# Nanobody design against a Streptomyces anti-sigma factor antagonist

Target, an anti-sigma factor antagonist from Streptomyces: MDVTAGRGRCGVGVEAGEVTWVRVRGEMDPVGARTLRRALLEALERPGTREVAVDLRELVFCDSAGLNALLVARLVAVAGGRVLRLVAPGRQVTRLLEITGADCVFTVGDR

Starting nanobody, numbered sequentially rather than by an antibody scheme: QVQLVESGGGLVQPGRSLRLSCAASGYDYEYPLMAWYRQAPGKQRELVASIFDDEFINYADSVKGRFTISRDNGKNTVYLQMNSLKPEDTAVYYCNVGFNDYWGQGTQVTVSS

Backbone model:
Amino acid sequence: MDVTAGRGRCGVGVEAGEVTWVRVRGEMDPVGARTLRRALLEALERPGTREVAVDLRELVFCDSAGLNALLVARLVAVAGGRVLRLVAPGRQVTRLLEITGADCVFTVGDR
Amino acid sequence: QVQLVESGGGLVQPGRSLRLSCAASGYDYEYPLMAWYRQAPGKQRELVASIFDDEFINYADSVKGRFTISRDNGKNTVYLQMNSLKPEDTAVYYCNVGFNDYWGQGTQVTVSS
Repeated sequence: MDVTAGRGRCGVGVEAGEVTWVRVRGEMDPVGARTLRRALLEALERPGTREVAVDLRELVFCDSAGLNALLVARLVAVAGGRVLRLVAPGRQVTRLLEITGADCVFTVGDR
Repeated sequence: QVQLVESGGGLVQPGRSLRLSCAASGYDYEYPLMAWYRQAPGKQRELVASIFDDEFINYADSVKGRFTISRDNGKNTVYLQMNSLKPEDTAVYYCNVGFNDYWGQGTQVTVSS
């Protein structure tokens, strides 16, 4: 049996472009949050990227460390005049944003 | 409409301290995300420190251990305590309330030996 089978792990994928997509899946934990933070900051520093879109469709659980990674990325985007947008957060992530009040600081959409 | 007024800058020698303040007004509820940025001549604006809901505090690596961000509960005021100042901290410092593009005039910090 694969030790990782059936257990949530956080995966982060990047598709670079004028809009760079950062796709997050699984269950966030502190290691995943550091991986996400690094990916977002690298995407925001990439020449030719005007916007970073964070696809949250497959992220089933986000904790405070994951939220903090998104907050820092949002602030870095402001400094660089770049756009950061959250896409398709699931029920748990949406609830986290609402409970913490973070829903007022992000642009959220379905695409 | 949001109004941001930064203050507390000045000319100081290396190793000294300054405390920056920023008052945010023009909104009818707390600003949960407040941040300090800086921009030196010829350089890009960079994030220095941020605070979200008094719980999530972040610092640029270059200032960790020397700078402390804080806010006044219920007063929409954010502070930046800057200790052990270095010449490379020389910049105009700006505050920002989360997610908007409004920037004030900032406050100049000059660290000169």

All structures and outcomes here were computed, not measured, and real binding may differ.

## CDR3 and the target surface around Arg74

Variant 1 made the substitutions G98Y and N100P in the binder's CDR3. Gly98 had only grazed target Arg74, and Asn100 lay loosely against target Arg74 and Val78. The pair was strongly disfavored by the calculation, and the starting design remained the running best. No reliable complex emerged. Replacing a flexible glycine and adding a rigid proline may have distorted the loop.

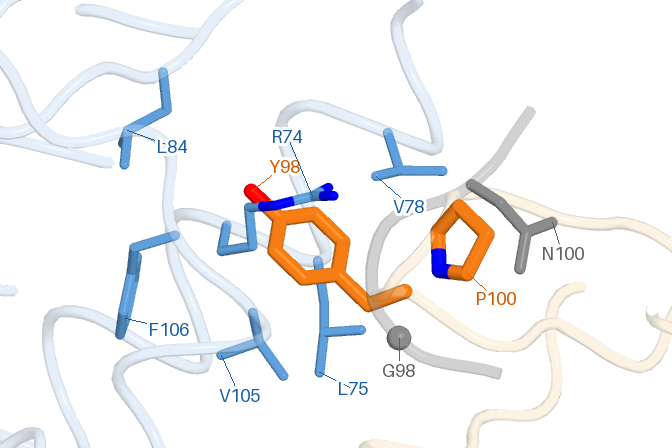
G98Y and N100P are overlaid on the earlier pose near Arg74, Leu75 and Val78, with old side chains gray, new ones orange and target residues blue. In every panel, a dashed line is a polar contact in that particular model; the description keeps to bonds found in a majority of the models.

Variant 2 combined S50N in CDR2 with F99M. Binder Ser50 had just reached target Leu75, while Phe99 rested on target Cys104 and Val105 and hydrogen-bonded to Arg74 through its backbone. Predicted affinity fell sharply. The binding mode became uncertain, perhaps because a larger polar group suited the leucine poorly or because methionine fitted differently from the ring.

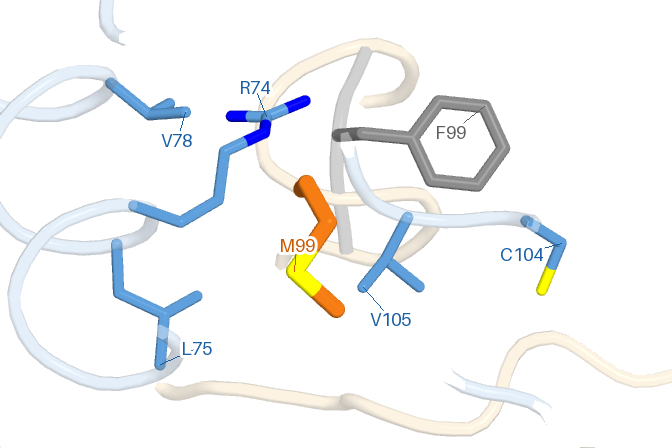
F99M is overlaid near target Arg74, Cys104 and Val105.

In variant 3, F99W enlarged that same ring, and N58Q lengthened a CDR2 residue that hydrogen-bonded to target Arg37 and Asn68 and lay against Val72. This was predicted to impair binding severely. The model found no convincing placement. An extra methylene could have carried the amide past its partners, and tryptophan may have been too bulky.

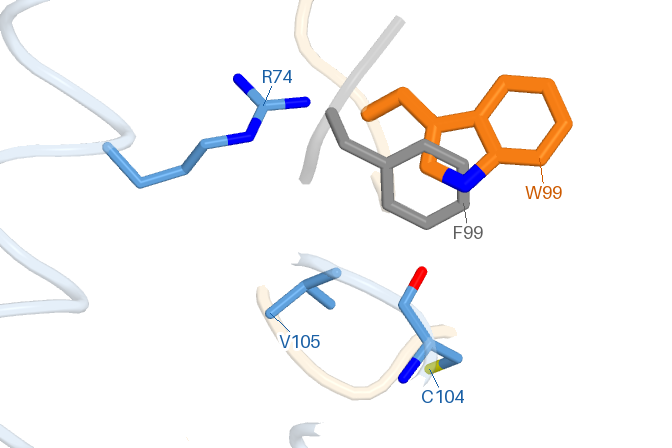
F99W is overlaid beside target Arg74, Cys104 and Val105.

Variant 4 paired G98A with F99L, changing the two neighbors that faced target Arg74, Cys104 and Val105. The calculation disfavored it heavily. The backbone hydrogen bond to Arg74 moved from binder position 99 to Ala98, and Leu99 kept only Cys104. Binder Leu33 also lost target Val105, so thinner hydrophobic coverage may have contributed.

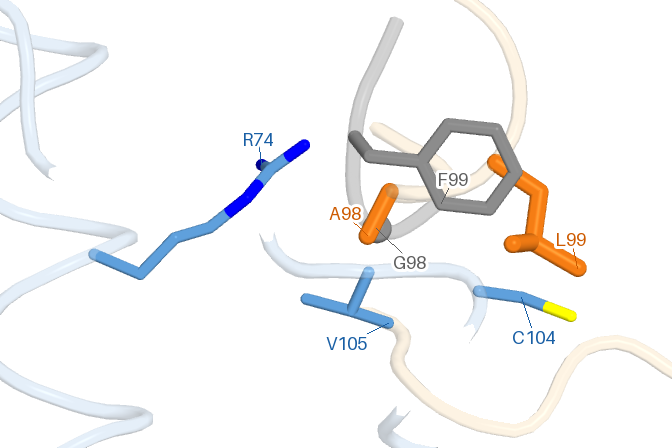
G98A and F99L appear in the new pose with target Arg74, Cys104 and Val105.

Variant 5 joined F99L to N100G, replacing the ring on target Cys104 and Val105 and removing the side chain near Arg74 and Val78. Again, predicted affinity fell steeply. No dependable pose was obtained, and the added glycine may have loosened the loop.

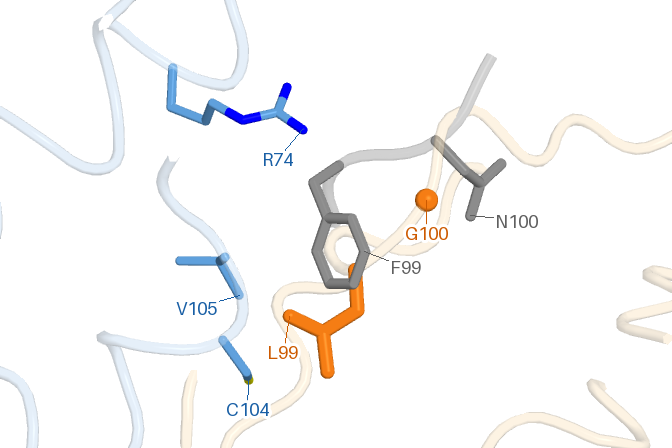
F99L and N100G are overlaid near target Arg74, Cys104 and Val105.

## CDR2 and the helical face around Asn68

Variant 6 carried F56L and F99V. Binder Phe56 had spread across target Ser64, Leu67, Asn68 and Leu71, and Phe99 had covered Cys104 and Val105. The pair was predicted to improve binding, and it became the running best.

Leu56 touched only Leu67 and Asn68, Val99 brushed Arg74 and Val78, and the backbone hydrogen bond to Arg74 passed to binder Gly98. Both new side chains made less contact than the rings had, so direct contacts did not explain the gain. Smaller hydrophobic residues may have let the loops settle more comfortably, although neither substitution was tested alone.

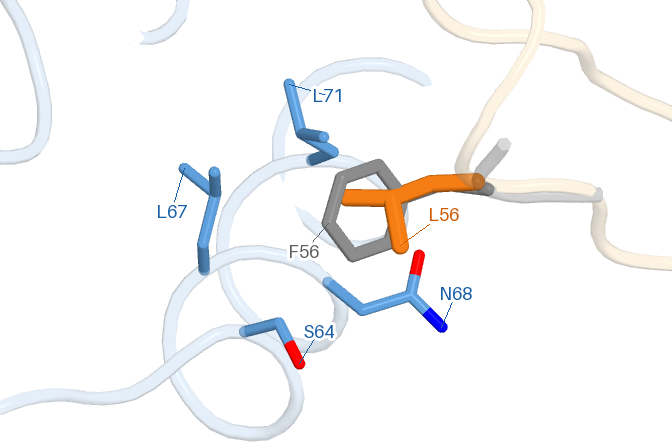
F56L is shown with target Ser64, Leu67, Asn68 and Leu71.

Built on this design, variant 7 introduced N58S and N100F. Binder Asn58 still bridged target Arg37 and Asn68, while Asn100 skirted Arg74, Ala77, Val78 and Arg82. The calculation strongly disfavored the result, which had no well-defined pose. Serine was probably too short to bridge both partners, and the new ring may have crowded CDR3.

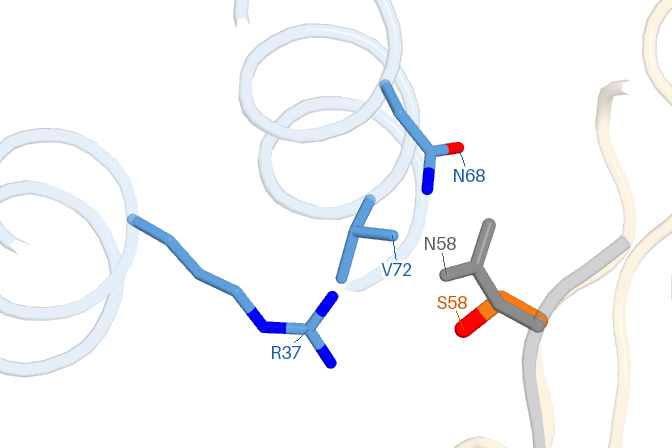
N58S is overlaid near target Arg37, Asn68 and Val72.

Variant 8 removed the same bridging amide with N58S and added S50T at the binder's faint contact with target Leu75. Binding was predicted to be greatly impaired. The complex could not be placed reliably. This second loss with Ser58 suggested that the amide mattered, though threonine's extra methyl could also have interfered.

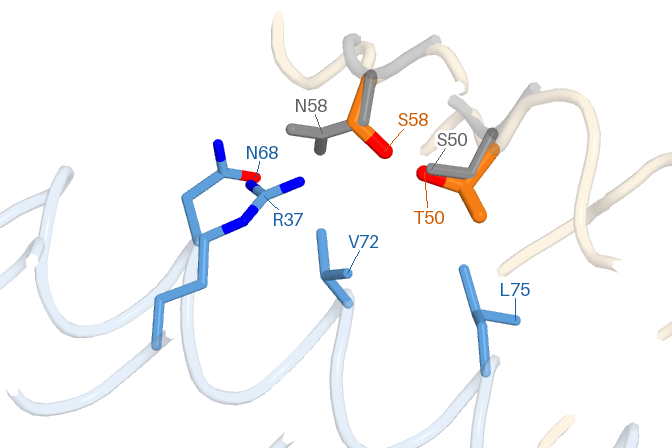
N58S and S50T are overlaid with target Arg37, Asn68, Val72 and Leu75.

In variant 9, F52M replaced a binder ring seated on target Leu71, Thr100 and Ala102, and G98V altered the residue whose backbone now held Arg74. A large fall in predicted affinity followed, with no trustworthy pose. Methionine lacks the ring's broad, rigid face, and valine restricts backbone angles that glycine allows, so either could have been responsible.

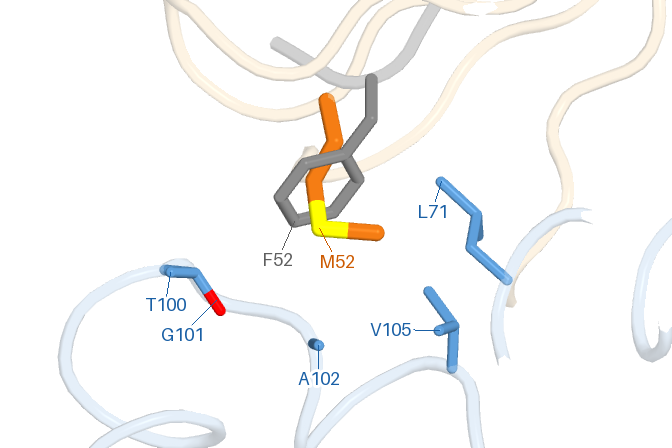
F52M is shown with target Leu71, Thr100 and Ala102.

Variant 10 combined L56K, at the contact with target Leu67 and Asn68, with N100T at the loosely engaged edge of CDR3. It was heavily disfavored by the calculation. No clear binding mode remained. Lysine would have brought a charge close to a hydrophobic leucine, and branched threonine may have altered the CDR3 turn.

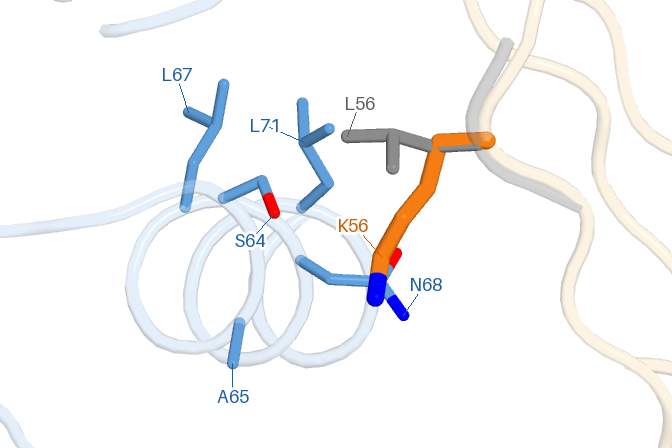
L56K is overlaid near target Leu67, Asn68 and Leu71.

Variant 11 paired L33M with N58Q. Leu33, in the binder's CDR1, sat among target Leu71, Leu75 and Val105, and Asn58 held Arg37 and Asn68. Predicted affinity fell a long way, and the pose was unresolved. Both substitutions lengthened a side chain at an established contact, suggesting that shape mattered even when chemical character was conserved.

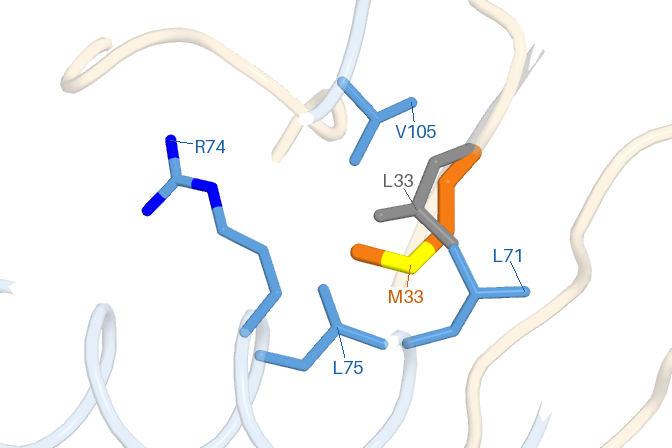
L33M is overlaid among target Leu71, Leu75 and Val105.

## The loops flanking target Val78 and Thr100

Variant 12 made V99L and N100G, at binder positions that both lay lightly against target Arg74 and Val78. The pair was predicted to impair binding severely and gave no credible complex. As in variant 5, Leu99 with Gly100 fared badly, so this stretch may have mattered more for loop shape than for direct contact.

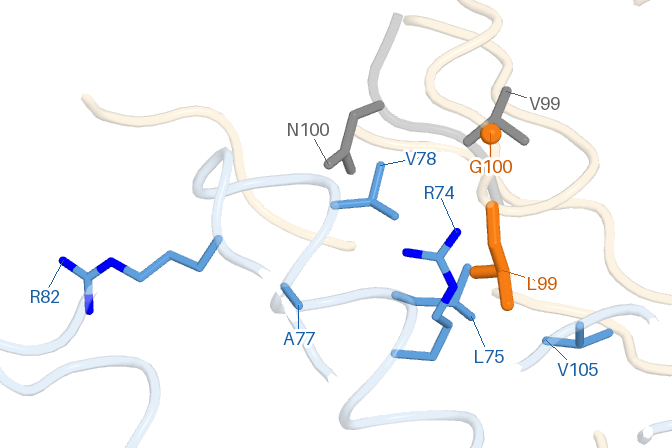
V99L and N100G are overlaid near target Arg74, Val78 and Arg82.

In variant 13, L56G removed the side chain on target Leu67 and Asn68, while V99Y put a ring in place of the valine near Arg74 and Val78. The calculation disfavored this by a wide margin. No pose could be assigned with confidence. Glycine would have given up the CDR2 contact, and tyrosine may have overfilled the CDR3 site.

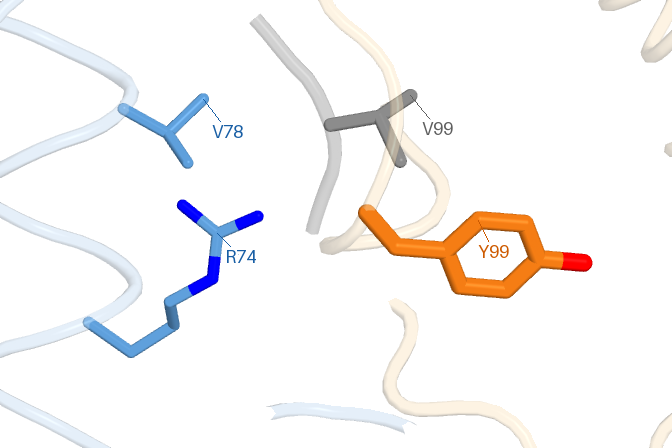
V99Y is overlaid beside target Arg74 and Val78.

Variant 14 used L56F to restore the ring at the Leu67 and Asn68 contact, and D101K to reverse the charge of a CDR3 residue with no persistent target partner. Predicted affinity fell sharply, leaving the binder's position uncertain. Lysine might have been repelled by target Arg74, but the returning ring could also have contributed.

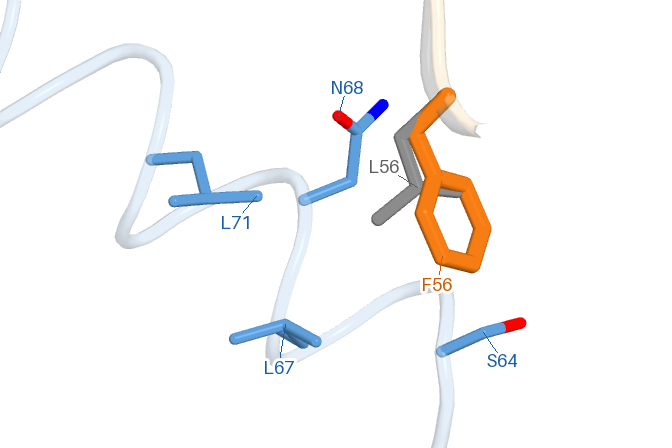
L56F is overlaid with target Ser64, Leu67, Asn68 and Leu71.

Variant 15 brought together D53N in CDR2 and N96H in CDR3. Binder Asp53 had made no lasting target contact, and Asn96 had only grazed target Val78. This variant was favored by the calculation and became the running best, retaining Leu56 and Val99.

Asn53 hydrogen-bonded to the backbone of target Thr100, and His96 settled against Val78. The unchanged binder Asp101 also formed a salt bridge with target Arg74. Asparagine can donate a hydrogen bond where charged aspartate cannot, and histidine offers a flat ring to a nonpolar neighbor. Any of these new contacts could have contributed.

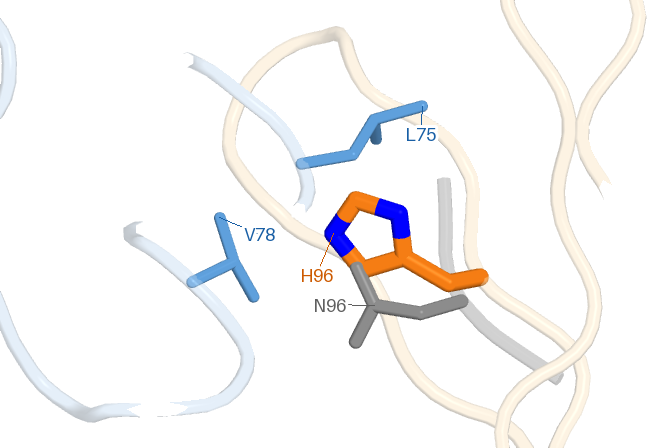
N96H is shown with target Leu75 and Val78.

## The Leu75 patch and its borders

From this design, variant 16 made L33F and L56A. Binder Leu33 had fitted among target Leu71, Leu75 and Val105, and Leu56 had covered Leu67 and Asn68. A severe impairment of binding was predicted, without a reliable pose. The ring may have overfilled one site while alanine underfilled the other.

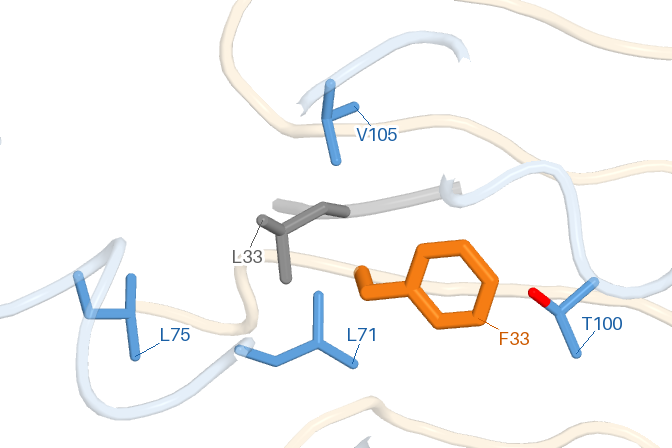
L33F is shown with target Leu71, Leu75, Thr100 and Val105.

Variant 17 combined H96N and D101Q, replacing the binder's ring on target Val78 and its acidic partner for Arg74. Predicted affinity fell, though less drastically than in the preceding variant. Asn96 only skimmed Val78, and neutral Gln101 found no steady partner. Because Asn53 was retained, the loss suggested that the Val78 contact, the salt bridge or both were useful.

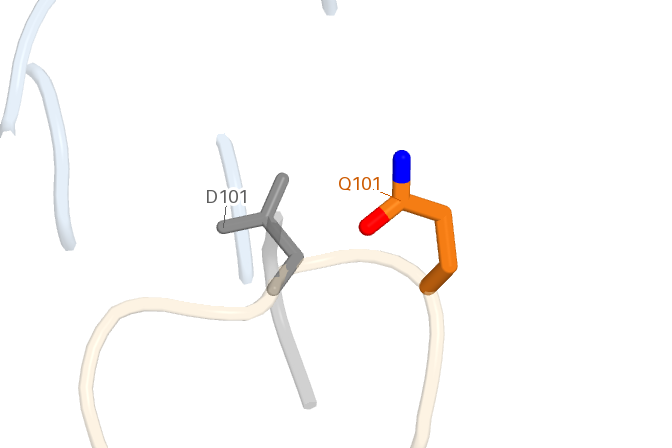
D101Q appears in the new pose, with no target residue close enough to be drawn.

Variant 18 paired L56F, at the contact with target Leu67 and Asn68, with G98P, at the backbone hydrogen bond to Arg74. It was strongly disfavored by the calculation and yielded no convincing complex. Proline constrains the backbone and lacks an amide hydrogen, so it may have disrupted that bond. The ring's own effect again could not be separated.

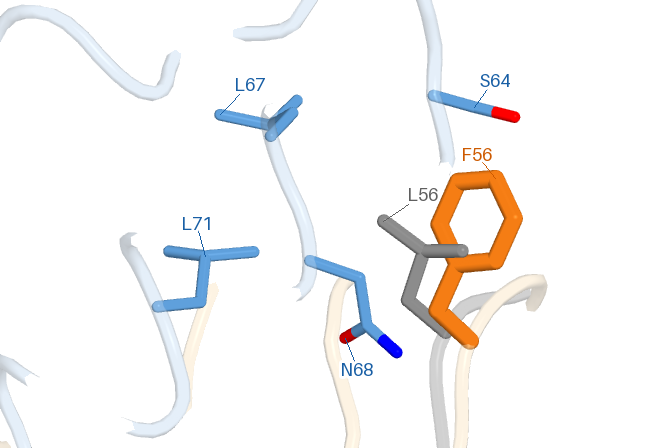
L56F is overlaid near target Ser64, Leu67, Asn68 and Leu71.

Variant 19 carried A35I and N53D. Binder Ala35, in CDR1, lay directly against target Leu75, and Asn53 bonded to the backbone of Thr100. Predicted affinity fell steeply, and no dependable pose was found. Earlier designs had docked with Asp53, so crowding by isoleucine was a plausible cause, perhaps compounded by loss of the hydrogen bond.

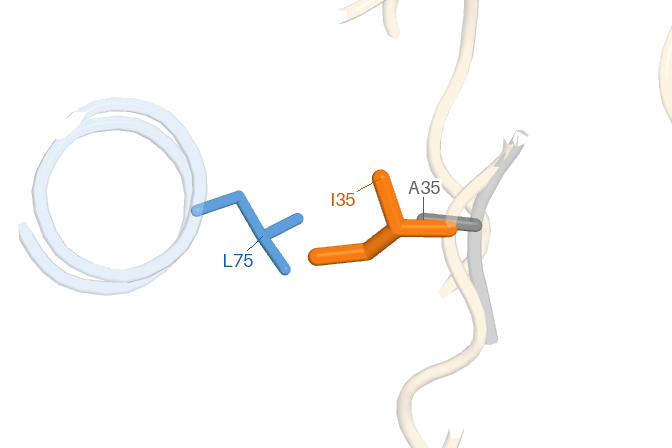
A35I is overlaid against target Leu75.

## The complete interface

The best design overall was variant 15, which differed from the start by D53N, F56L, N96H and F99V. Its predicted affinity was far higher than that of the starting nanobody, and its interface was modelled with confidence.

Its sequence: QVQLVESGGGLVQPGRSLRLSCAASGYDYEYPLMAWYRQAPGKQRELVASIFNDELINYADSVKGRFTISRDNGKNTVYLQMNSLKPEDTAVYYCHVGVNDYWGQGTQVTVSS

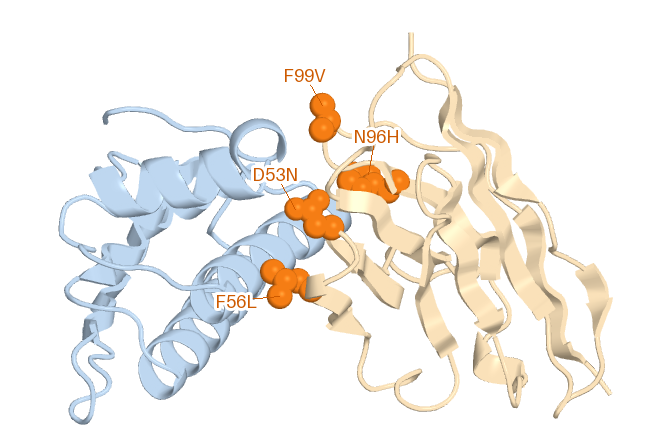
The final complex is shown with the target pale blue, the binder pale orange and the side chains that differ from the start as orange spheres.

## What the predictions favored

The predictions favored close hydrophobic coverage of the target's helical face around Leu71, Leu75 and Val78. Binder Leu33, a small Ala35 and framework Tyr37 and Leu47 surrounded target Leu75, with Tyr37 also hydrogen-bonding to its backbone. Rings at binder Tyr37, His96 and Trp103 covered target Val78, and binder Phe52 spanned target Leu71, Thr100 and Ala102. Medium or compact hydrophobic residues completed the surface: binder Leu56 lay on target Leu67 and Asn68, while binder Pro32 and Val99 met target Cys104 in the final model.

Around this core, the calculation favored polar groups of the right reach and charge. Binder Asn58 bridged target Arg37 and Asn68, and binder Asn53 reached the backbone of target Thr100. Target Arg74 was held by both the backbone of binder Gly98 and the acidic side chain of Asp101.

The predictions argued against enlarging binder positions 33, 35 and 50, replacing Phe52, changing the length of Asn58, or removing the negative charge at 101. They also disfavored moving away from Leu56 or Val99 once that pair was in place, and every variant that altered Gly98 or binder Asn100 fared much worse. Since all substitutions were made in pairs, these preferences remained inferences about individual positions.